# Shaping a minibinder against a Roadblock/LAMTOR2 domain

The target, a Roadblock/LAMTOR2 domain-containing protein from Candidatus Thorarchaeota, or possibly one domain of it: MDATIDNEWRMLYANNPKIQAFAVLKDGEVIWVTENFHGLVDSASDLAEATTSMREKIEINSVAYKRVASSPETLIATADNNQGHLLMALVEGSIWVVAWATHDSIPELTVLDLSKTAVQLIHRL

The starting minibinder, 90 residues long: MKYRVINPTKESATLLRLFWIKNPDAQLKAYFLSYEEYKKLYGEPSEDDVVGQNDNYLEDIKKLKSFNVLEFESEEEKKDFLEIVKEKRQ

Co-folded model of the target and the binder:
């Protein structure tokens, strides 16, 4: 499981290096996270709720992300002051991949890269 | 040689998820263009190239600041994507 997630993360980063942090959520809990994204752990349940609610704000590590767009399978939230984008994509059921991307990324395109990684993880977690 | 689809909405991720489940090895490029940029590069889009809701597809994309262009590597992949679009509209 950890080696599978690590491999998919490495391929995602190789394809889009503006994505600089990555995590996997299951049942509202972090089951895998890059070292630079440990601040996500305290926000995991709020992130899981954001996928099914109309919540407009998500706070991680004292940075507020405003929800820009969402669907049953994706979430895009953007922080002010060039503090980047928070992206989520559904693997399956309660399992989500979460990424942070630099402010100069285009989140509506970047979430597509994350969505492909999510699909690659279906039935492998 | 590329096969293009225009998606005027923000729903590309939902549709592409279904596409990738069927085509797990498919490679795709996605980018934004305005109508005028698209026309200059690739010519007038046909109705068959646009993920659309009605016969006003051309007027709908002309008024957008930009729309999503999806580039598939084969005609079969483009057809698979467009079939997914049709099934979702049903």
């Amino acid at each position: 499981m950890d080696a599978t997630i690590d491999n998919e993360w490495r391929m995602l980063y190789a394809n889009n290096p503006k994505i600089q942090a990555f995590a996997v959520l299951k049942d509202g809990e972090v089951i895998w996270v890059t070292e630079n994204f440990h601040g996500l752990v305290d926000s995991a349940s709020d992130l899981a709720e954001a996928t099914t609610s109309m919540r407009e704000k998500i706070e991680i590590n004292s940075v507020a992300y405003k929800r820009v767009a969402s669907s049953p399978e994706t979430l895009i939230a953007t922080a002010d002051n060039n503090q980047g984008h928070l992206l989520m994509a559904l693997v399956e059921g309660s399992i989500w991949v979460v990424a942070w991307a630099t402010h100069d990324s285009i989140p509506e395109l970047t979430v597509l890269d994350l969505s492909k990684t999510a699909v690659q993880l279906i039935h492998r977690l | 040689m590329k096969y293009r689809v225009i998606n005027p909405t923000k729903e590309s991720a939902t549709l592409l998820r279904l596409f990738w489940i069927k085509n797990p090895d498919a490679q795709l490029k996605a980018y934004f263009l305005s109508y005028e940029e698209y026309k200059k590069l690739y010519g007038e889009p046909s109705e068959d190239d646009v993920v659309g809701q009605n016969d006003n597809y051309l007027e709908d994309i002309k008024k957008l600041k930009s729309f999503n262009v999806l580039e598939f590597e084969s005609e079969e992949e483009k057809k698979d994507f467009l079939e997914i679009v049709k099934e979702k509209r049903q």

The target's site combined helical residues E108, L109, L112, S115, K116, V119 and Q120, strand residues S71, T74, L90, V91 and E92, and loop residues E73, I106 and I122. The binder met it with its first helix, the following loop and its second strand. All structures and binding outcomes here were computed, not measured. Each design added mutations to the running best, initially the starting binder.

## The binder's loop and sheet

The first design combined P24->S and A30->L. P24 had hydrogen-bonded through its backbone to target Q120, while A30 grazed target L109 and L112. Once these mutations were introduced, the predicted interaction weakened, and both were dropped. S24 kept the backbone bond. L30 settled against L112, but binder W20 lost that contact, so the larger side chain may have displaced a useful neighbour.

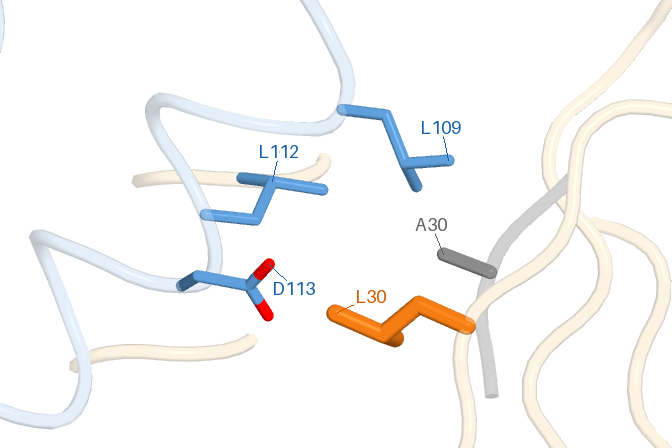
A30->L near target L109, L112 and D113, with the old side chain gray, the new one orange and target residues blue. Dashes in these pictures mark polar contacts in a single prediction; the discussion ignores those that don't recur across predictions.

Next came F32->L and N68->I. F32, on the second strand, had rested against target I106, E108 and L109, and N68, on the third, had brushed L109 and L112. In this variant, the binder's predicted hold was stronger, and it became the running best. L32 packed only on L109, while I68 lightly touched E108, L109 and L112. Aliphatic side chains may suit this leucine-rich patch, though neither mutation was tested alone.

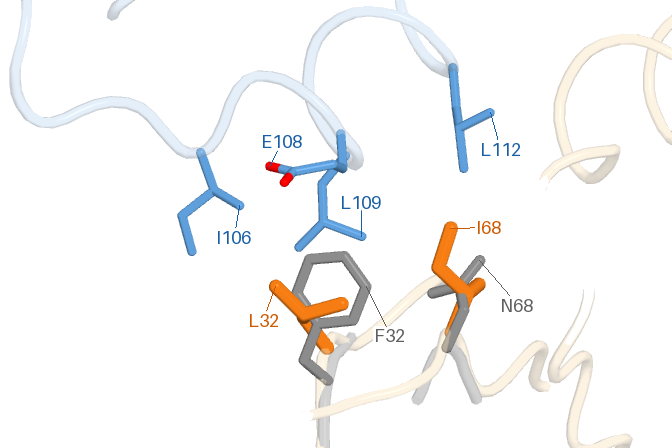
F32->L and N68->I near target I106, E108, L109 and L112.

## The start of the binder's first helix

S12->Y and Q27->L replaced residues that had only skimmed target L112 and K116, respectively. Given these mutations, the variant was expected to roughly equal the running best, and it was not kept. Y12 packed on target E108 and L112 and hydrogen-bonded to the E108 backbone, while L27 made no lasting contact. Binder R17 lost target V119, which perhaps offset the gains.

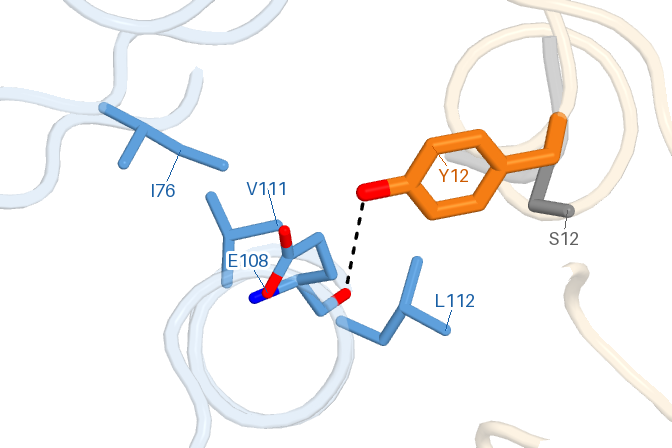
S12->Y near target I76, E108, V111 and L112.

T9->P and S12->A altered a residue with no stable target contact and one at the fringe of target L112. With both in place, the binder roughly matched the running best in the predictions, so neither was retained. P9 stayed clear and A12 still grazed L112, suggesting that these positions were tolerant.

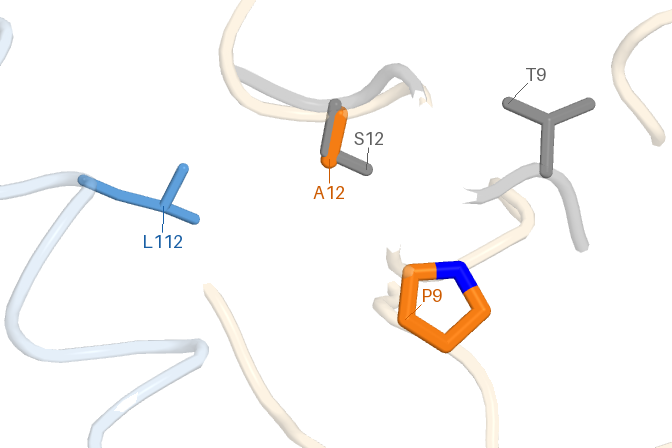
S12->A and T9->P, with target L112.

A13->D was paired with P24->G. A13 had lightly touched target T74, L112 and S115, and P24's backbone had bonded to target Q120. Once the pair was introduced, the modelled interaction weakened. G24 preserved the bond, and D13 hydrogen-bonded to target S71 and T74, but its negative charge lay near target E73. Charge repulsion or a looser glycine loop could have outweighed the new bonds.

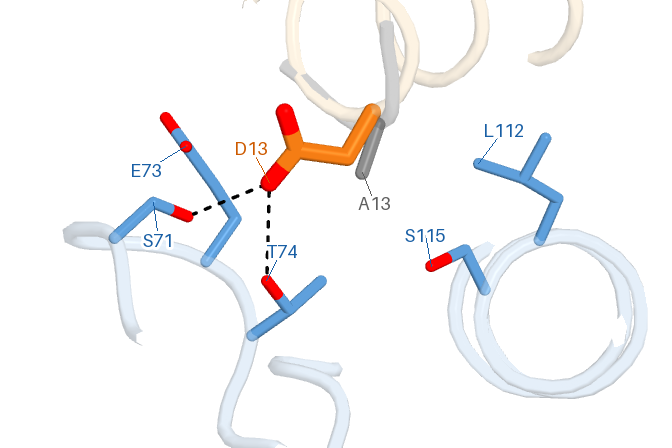
A13->D among target S71, E73, T74, L112 and S115.

## The nonpolar patch from L109 to I122

A30->N and L32->H changed the second strand, where A30 had brushed target L109 and L112 and L32 had leaned on L109. In this variant, the predicted hold was much weaker. Yet contacts grew, with N30 packing on L109 and L112, and H32 on I106 and L109. Pressing polar groups against a nonpolar surface probably cost hydration without supplying hydrogen-bond partners.

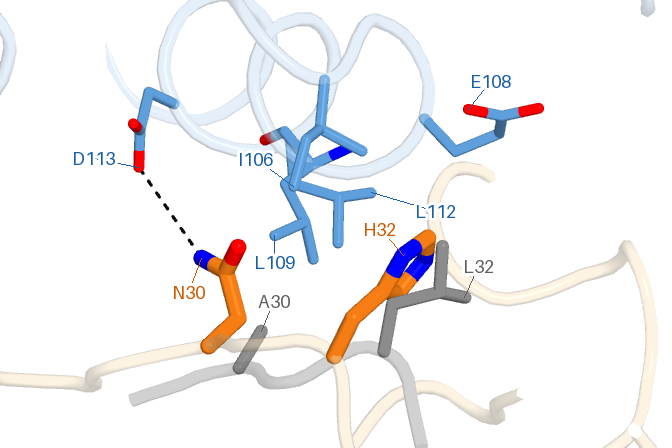
L32->H and A30->N near target I106, E108, L109, L112 and D113.

In the first helix, L16->I and I21->T replaced residues that had rested on target L112 and on target V119 and I122, respectively. Given these mutations, the variant was expected to fall far short of the running best. I16 retained L112, but T21 merely grazed V119, and binder R17 lost target L90. Threonine was plausibly too small and polar here, and isoleucine's branching may have suited the helix less than leucine did.

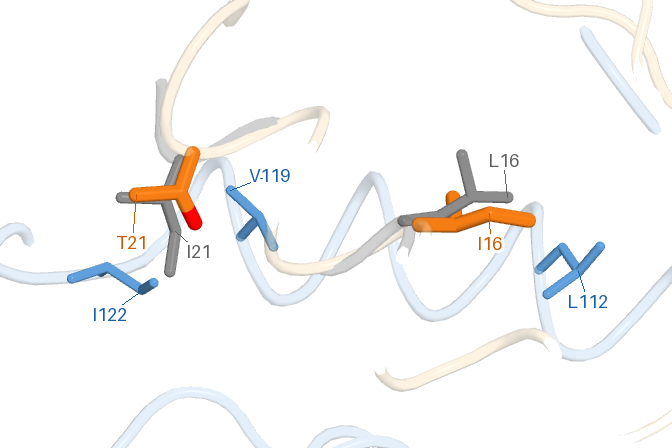
I21->T and L16->I near target L112, V119 and I122.

## Between the target's E73 loop and its helix

R17->Q came with P24->N. R17 had lain against target E73, L90 and V119 and hydrogen-bonded to the backbones of L90 and V91, while P24's backbone bonded to Q120. With these mutations in place, the binder was predicted to underperform the running best by a wide margin. No reliable bound arrangement emerged, so new contacts could not be read. Glutamine's shorter reach and lack of charge were possible causes.

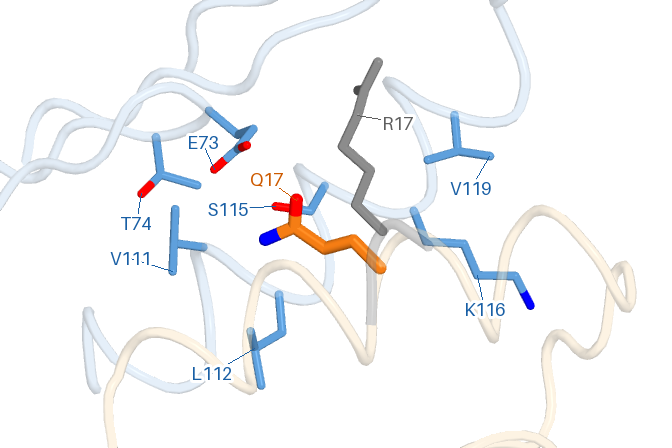
R17->Q, with the variant laid onto the earlier design's pose, near target E73, T74, L112, S115 and V119.

A13->P and V50->E changed a residue skimming target T74, L112 and S115 and a loop residue without persistent target contact. Once they were introduced, the predicted interaction remained essentially unaltered, and the running best stood. P13 packed on T74 and L112, E50 stayed away, and binder R17 lost target V119. A compact, uncharged residue apparently fitted at position 13.

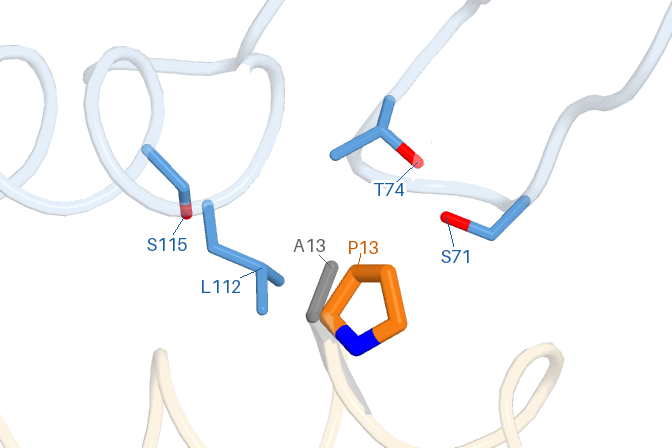
A13->P near target S71, T74, L112 and S115.

T14->K was combined with R17->Q. T14 had hydrogen-bonded to target E73, beside R17 and its bonds to the target's L90 and V91 backbone. In this variant, the computed hold was weaker. K14 formed a salt bridge with E73, and Q17 packed on target S115 and V119, but the backbone bonds vanished. Binder W20 also lost L112, and I21 lost V119. The salt bridge seemingly could not replace arginine's network.

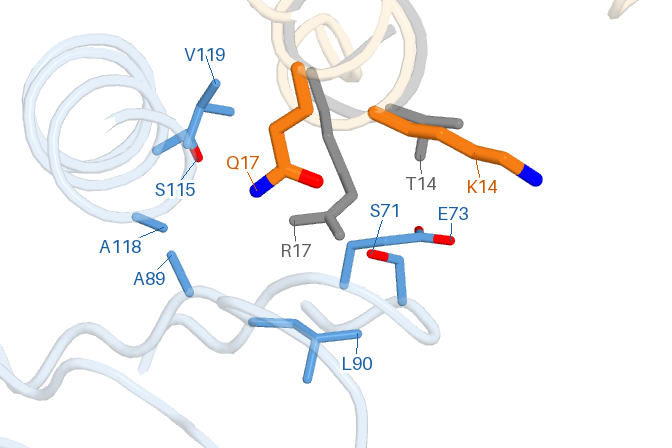
R17->Q and T14->K near target S71, E73, L90, S115 and V119.

W20->F and N23->Y came next. W20 had spread across target L112, S115, K116 and V119, whereas N23 had no regular partner on the target. Given these mutations, the variant was expected to fall short of the running best. F20 reached only K116 and V119, Y23 stayed unengaged, and binder R17 lost V119. The smaller ring probably covered too little of the target's helix.

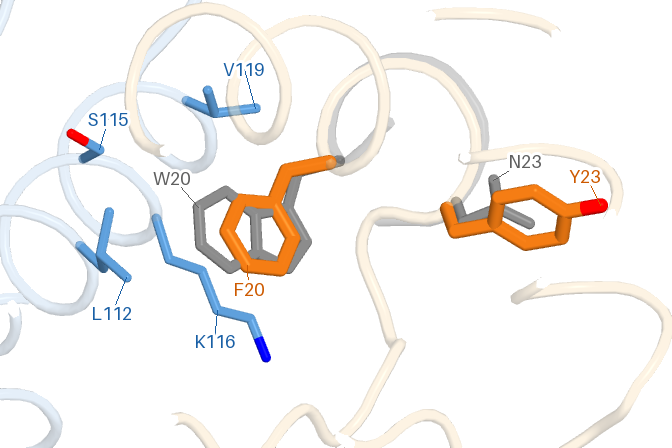
W20->F and N23->Y, with target L112, S115, K116 and V119.

R17->I and A30->F replaced the arginine bonded to target L90 and V91 and the alanine bordering target L109 and L112. With both in place, the binder greatly underperformed the running best in the predictions. I17 touched target E73 and V119, but its side chain could not donate hydrogen bonds. F30 packed on L112 while binder W20 lost it, as with L30, again suggesting crowding.

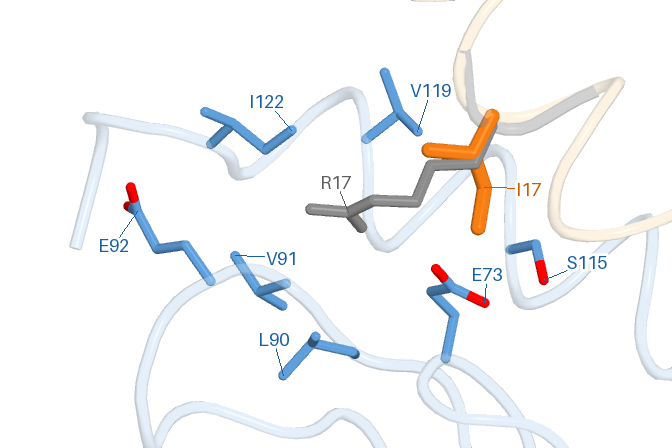
R17->I near target E73, L90, V91, E92 and V119.

## Along the target's helix and its margins

I21->L and L32->P altered residues seated on target V119 and I122 and on target L109, respectively. Once they were introduced, the predicted interaction weakened. L21 only brushed its partners, P32 kept L109, and binder R17 and W20 lost V119 and L112, respectively. Isoleucine's shape may have mattered, and proline, lacking a backbone NH, may have disturbed the strand.

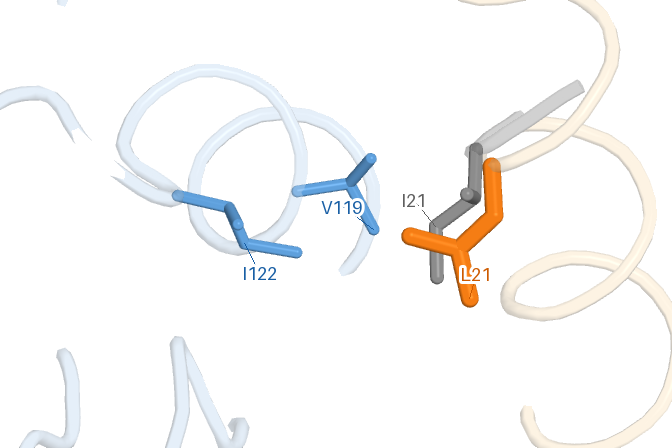
I21->L beside target V119 and I122.

A13->R and Y31->G changed residues that had lightly touched the target, A13 at T74, L112 and S115, and Y31 at L109. In this variant, the modelled hold was far weaker. R13 hydrogen-bonded to T74 and packed on T74, V111 and L112, while G31 still grazed L109. The new contacts did not explain the loss, but arginine may have crowded the site, or glycine destabilized the sheet.

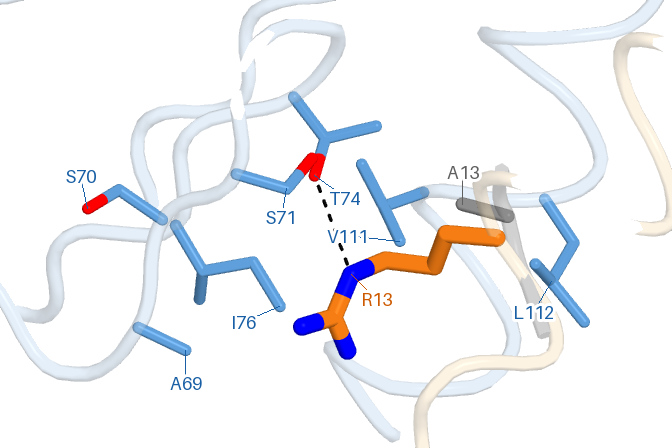
A13->R near target S71, T74, I76, V111 and L112.

R17->Q was also paired with A26->L. R17 had bonded to the backbone of target L90 and V91, and A26's own backbone to target K116. Given these mutations, the variant was expected to bind far less well than the running best. Its placement was too uncertain to assign contacts. Losing arginine's bonds was a likely contributor, although leucine could also have upset the loop.

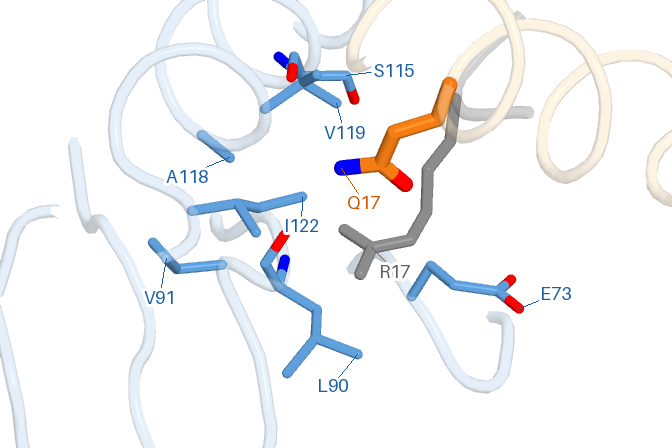
R17->Q, with the variant laid onto the earlier design's pose, near target E73, L90, V91, S115 and V119.

A13->E and L16->W enlarged two helix residues, the first bordering target T74, L112 and S115 and the second resting on L112. With them in place, the binder was predicted to trail the running best by far. E13 packed on T74 and W16 on L112, but binder L32 shifted from target L109 to I106, and R17 lost V119. The added bulk may have pushed the binder out of position.

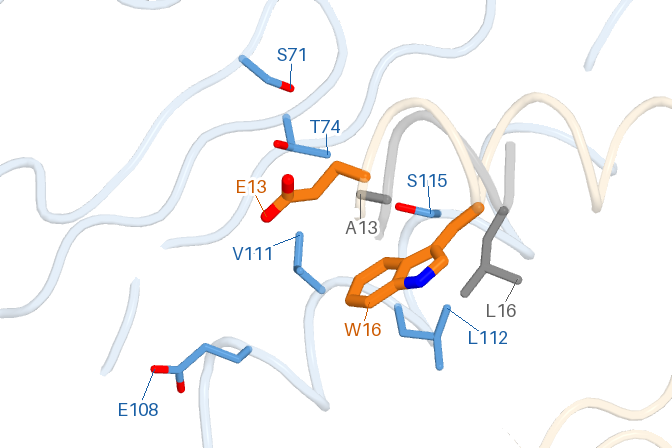
A13->E and L16->W near target S71, T74, E108, V111, L112 and S115.

R17->L and L32->I replaced the hydrogen-bond donor to target L90 and V91 and the leucine lying on target L109. Once they were introduced, the predicted interaction weakened sharply, and no dependable bound structure was found. As with isoleucine at position 17, a hydrocarbon side chain presumably could not stand in for arginine, though I32's share was unknown.

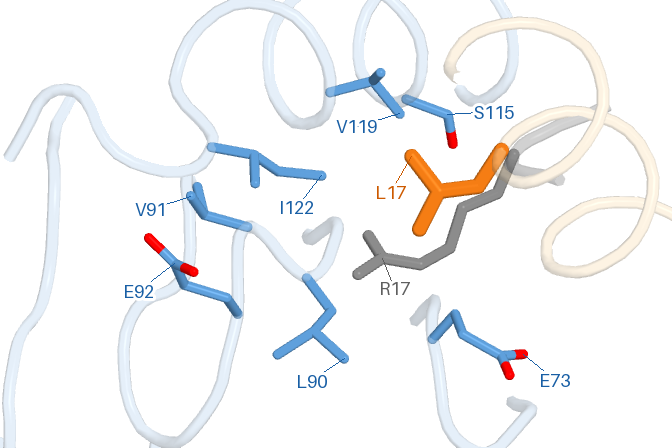
R17->L, with the variant laid onto the earlier design's pose, near target E73, L90, V91, E92 and V119.

N7->I, in the first strand, and D25->E, in the loop, changed residues with no sustained target contact. In this variant, the binder's predicted hold was stronger, and it became the running best. Neither new residue engaged the target, but binder T9 now packed on target E108, and S12 on L112. The helix may have settled differently, but those contacts had also appeared in designs that did not improve, so the cause remained unclear.

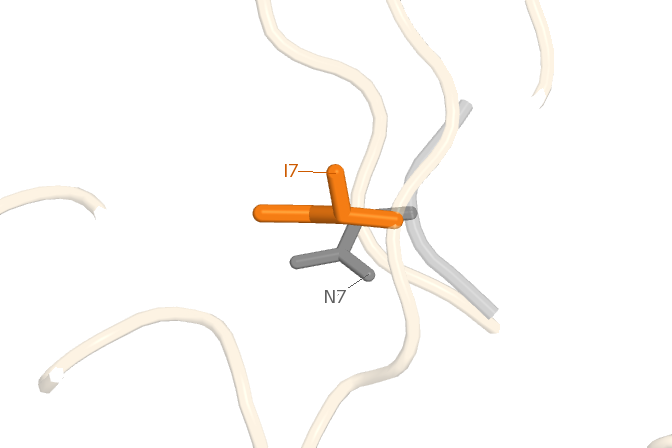
N7->I, with no target residue close enough to be drawn.

## The whole interface

The best design carried N7->I, D25->E, F32->L and N68->I. It was predicted to bind far better than the starting binder, with a confidently modelled interface.

Its sequence: MKYRVIIPTKESATLLRLFWIKNPEAQLKAYLLSYEEYKKLYGEPSEDDVVGQNDNYLEDIKKLKSFIVLEFESEEEKKDFLEIVKEKRQ

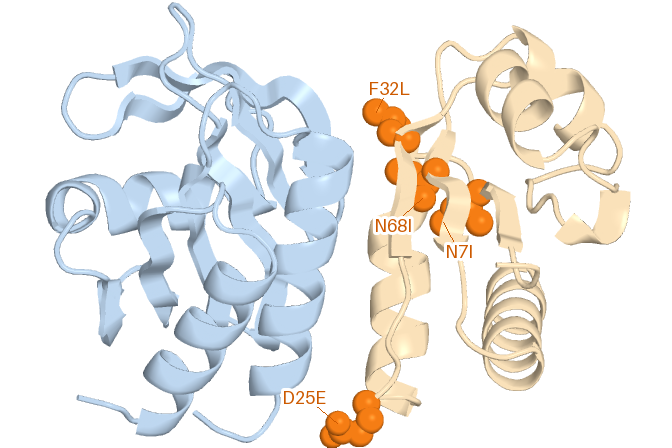
The final complex, with the target pale blue, the binder pale orange and the side chains that differ from the start as orange spheres.

Because mutations came in pairs, preferences at single positions remained inferences. The predictions favored arginine at binder position 17, bonded to the target's L90 and V91 backbone, with T14 bonded to target E73. Along the target's helix, they favored leucine at 16 on L112, tryptophan at 20 spanning L112 to V119, and isoleucine at 21 on V119 and I122. They also favored leucine at 32 on target L109, together with isoleucine at 68. Backbone bonds from binder P24 and A26 to target Q120 and K116 completed the interface, while positions 9 and 12 tolerated change.

The predictions disfavored designs that replaced R17, shrank W20, put charge at position 13, enlarged A30 or brought polar side chains onto the nonpolar patch. Extra contacts were no guarantee of better predicted binding, especially when established ones were lost.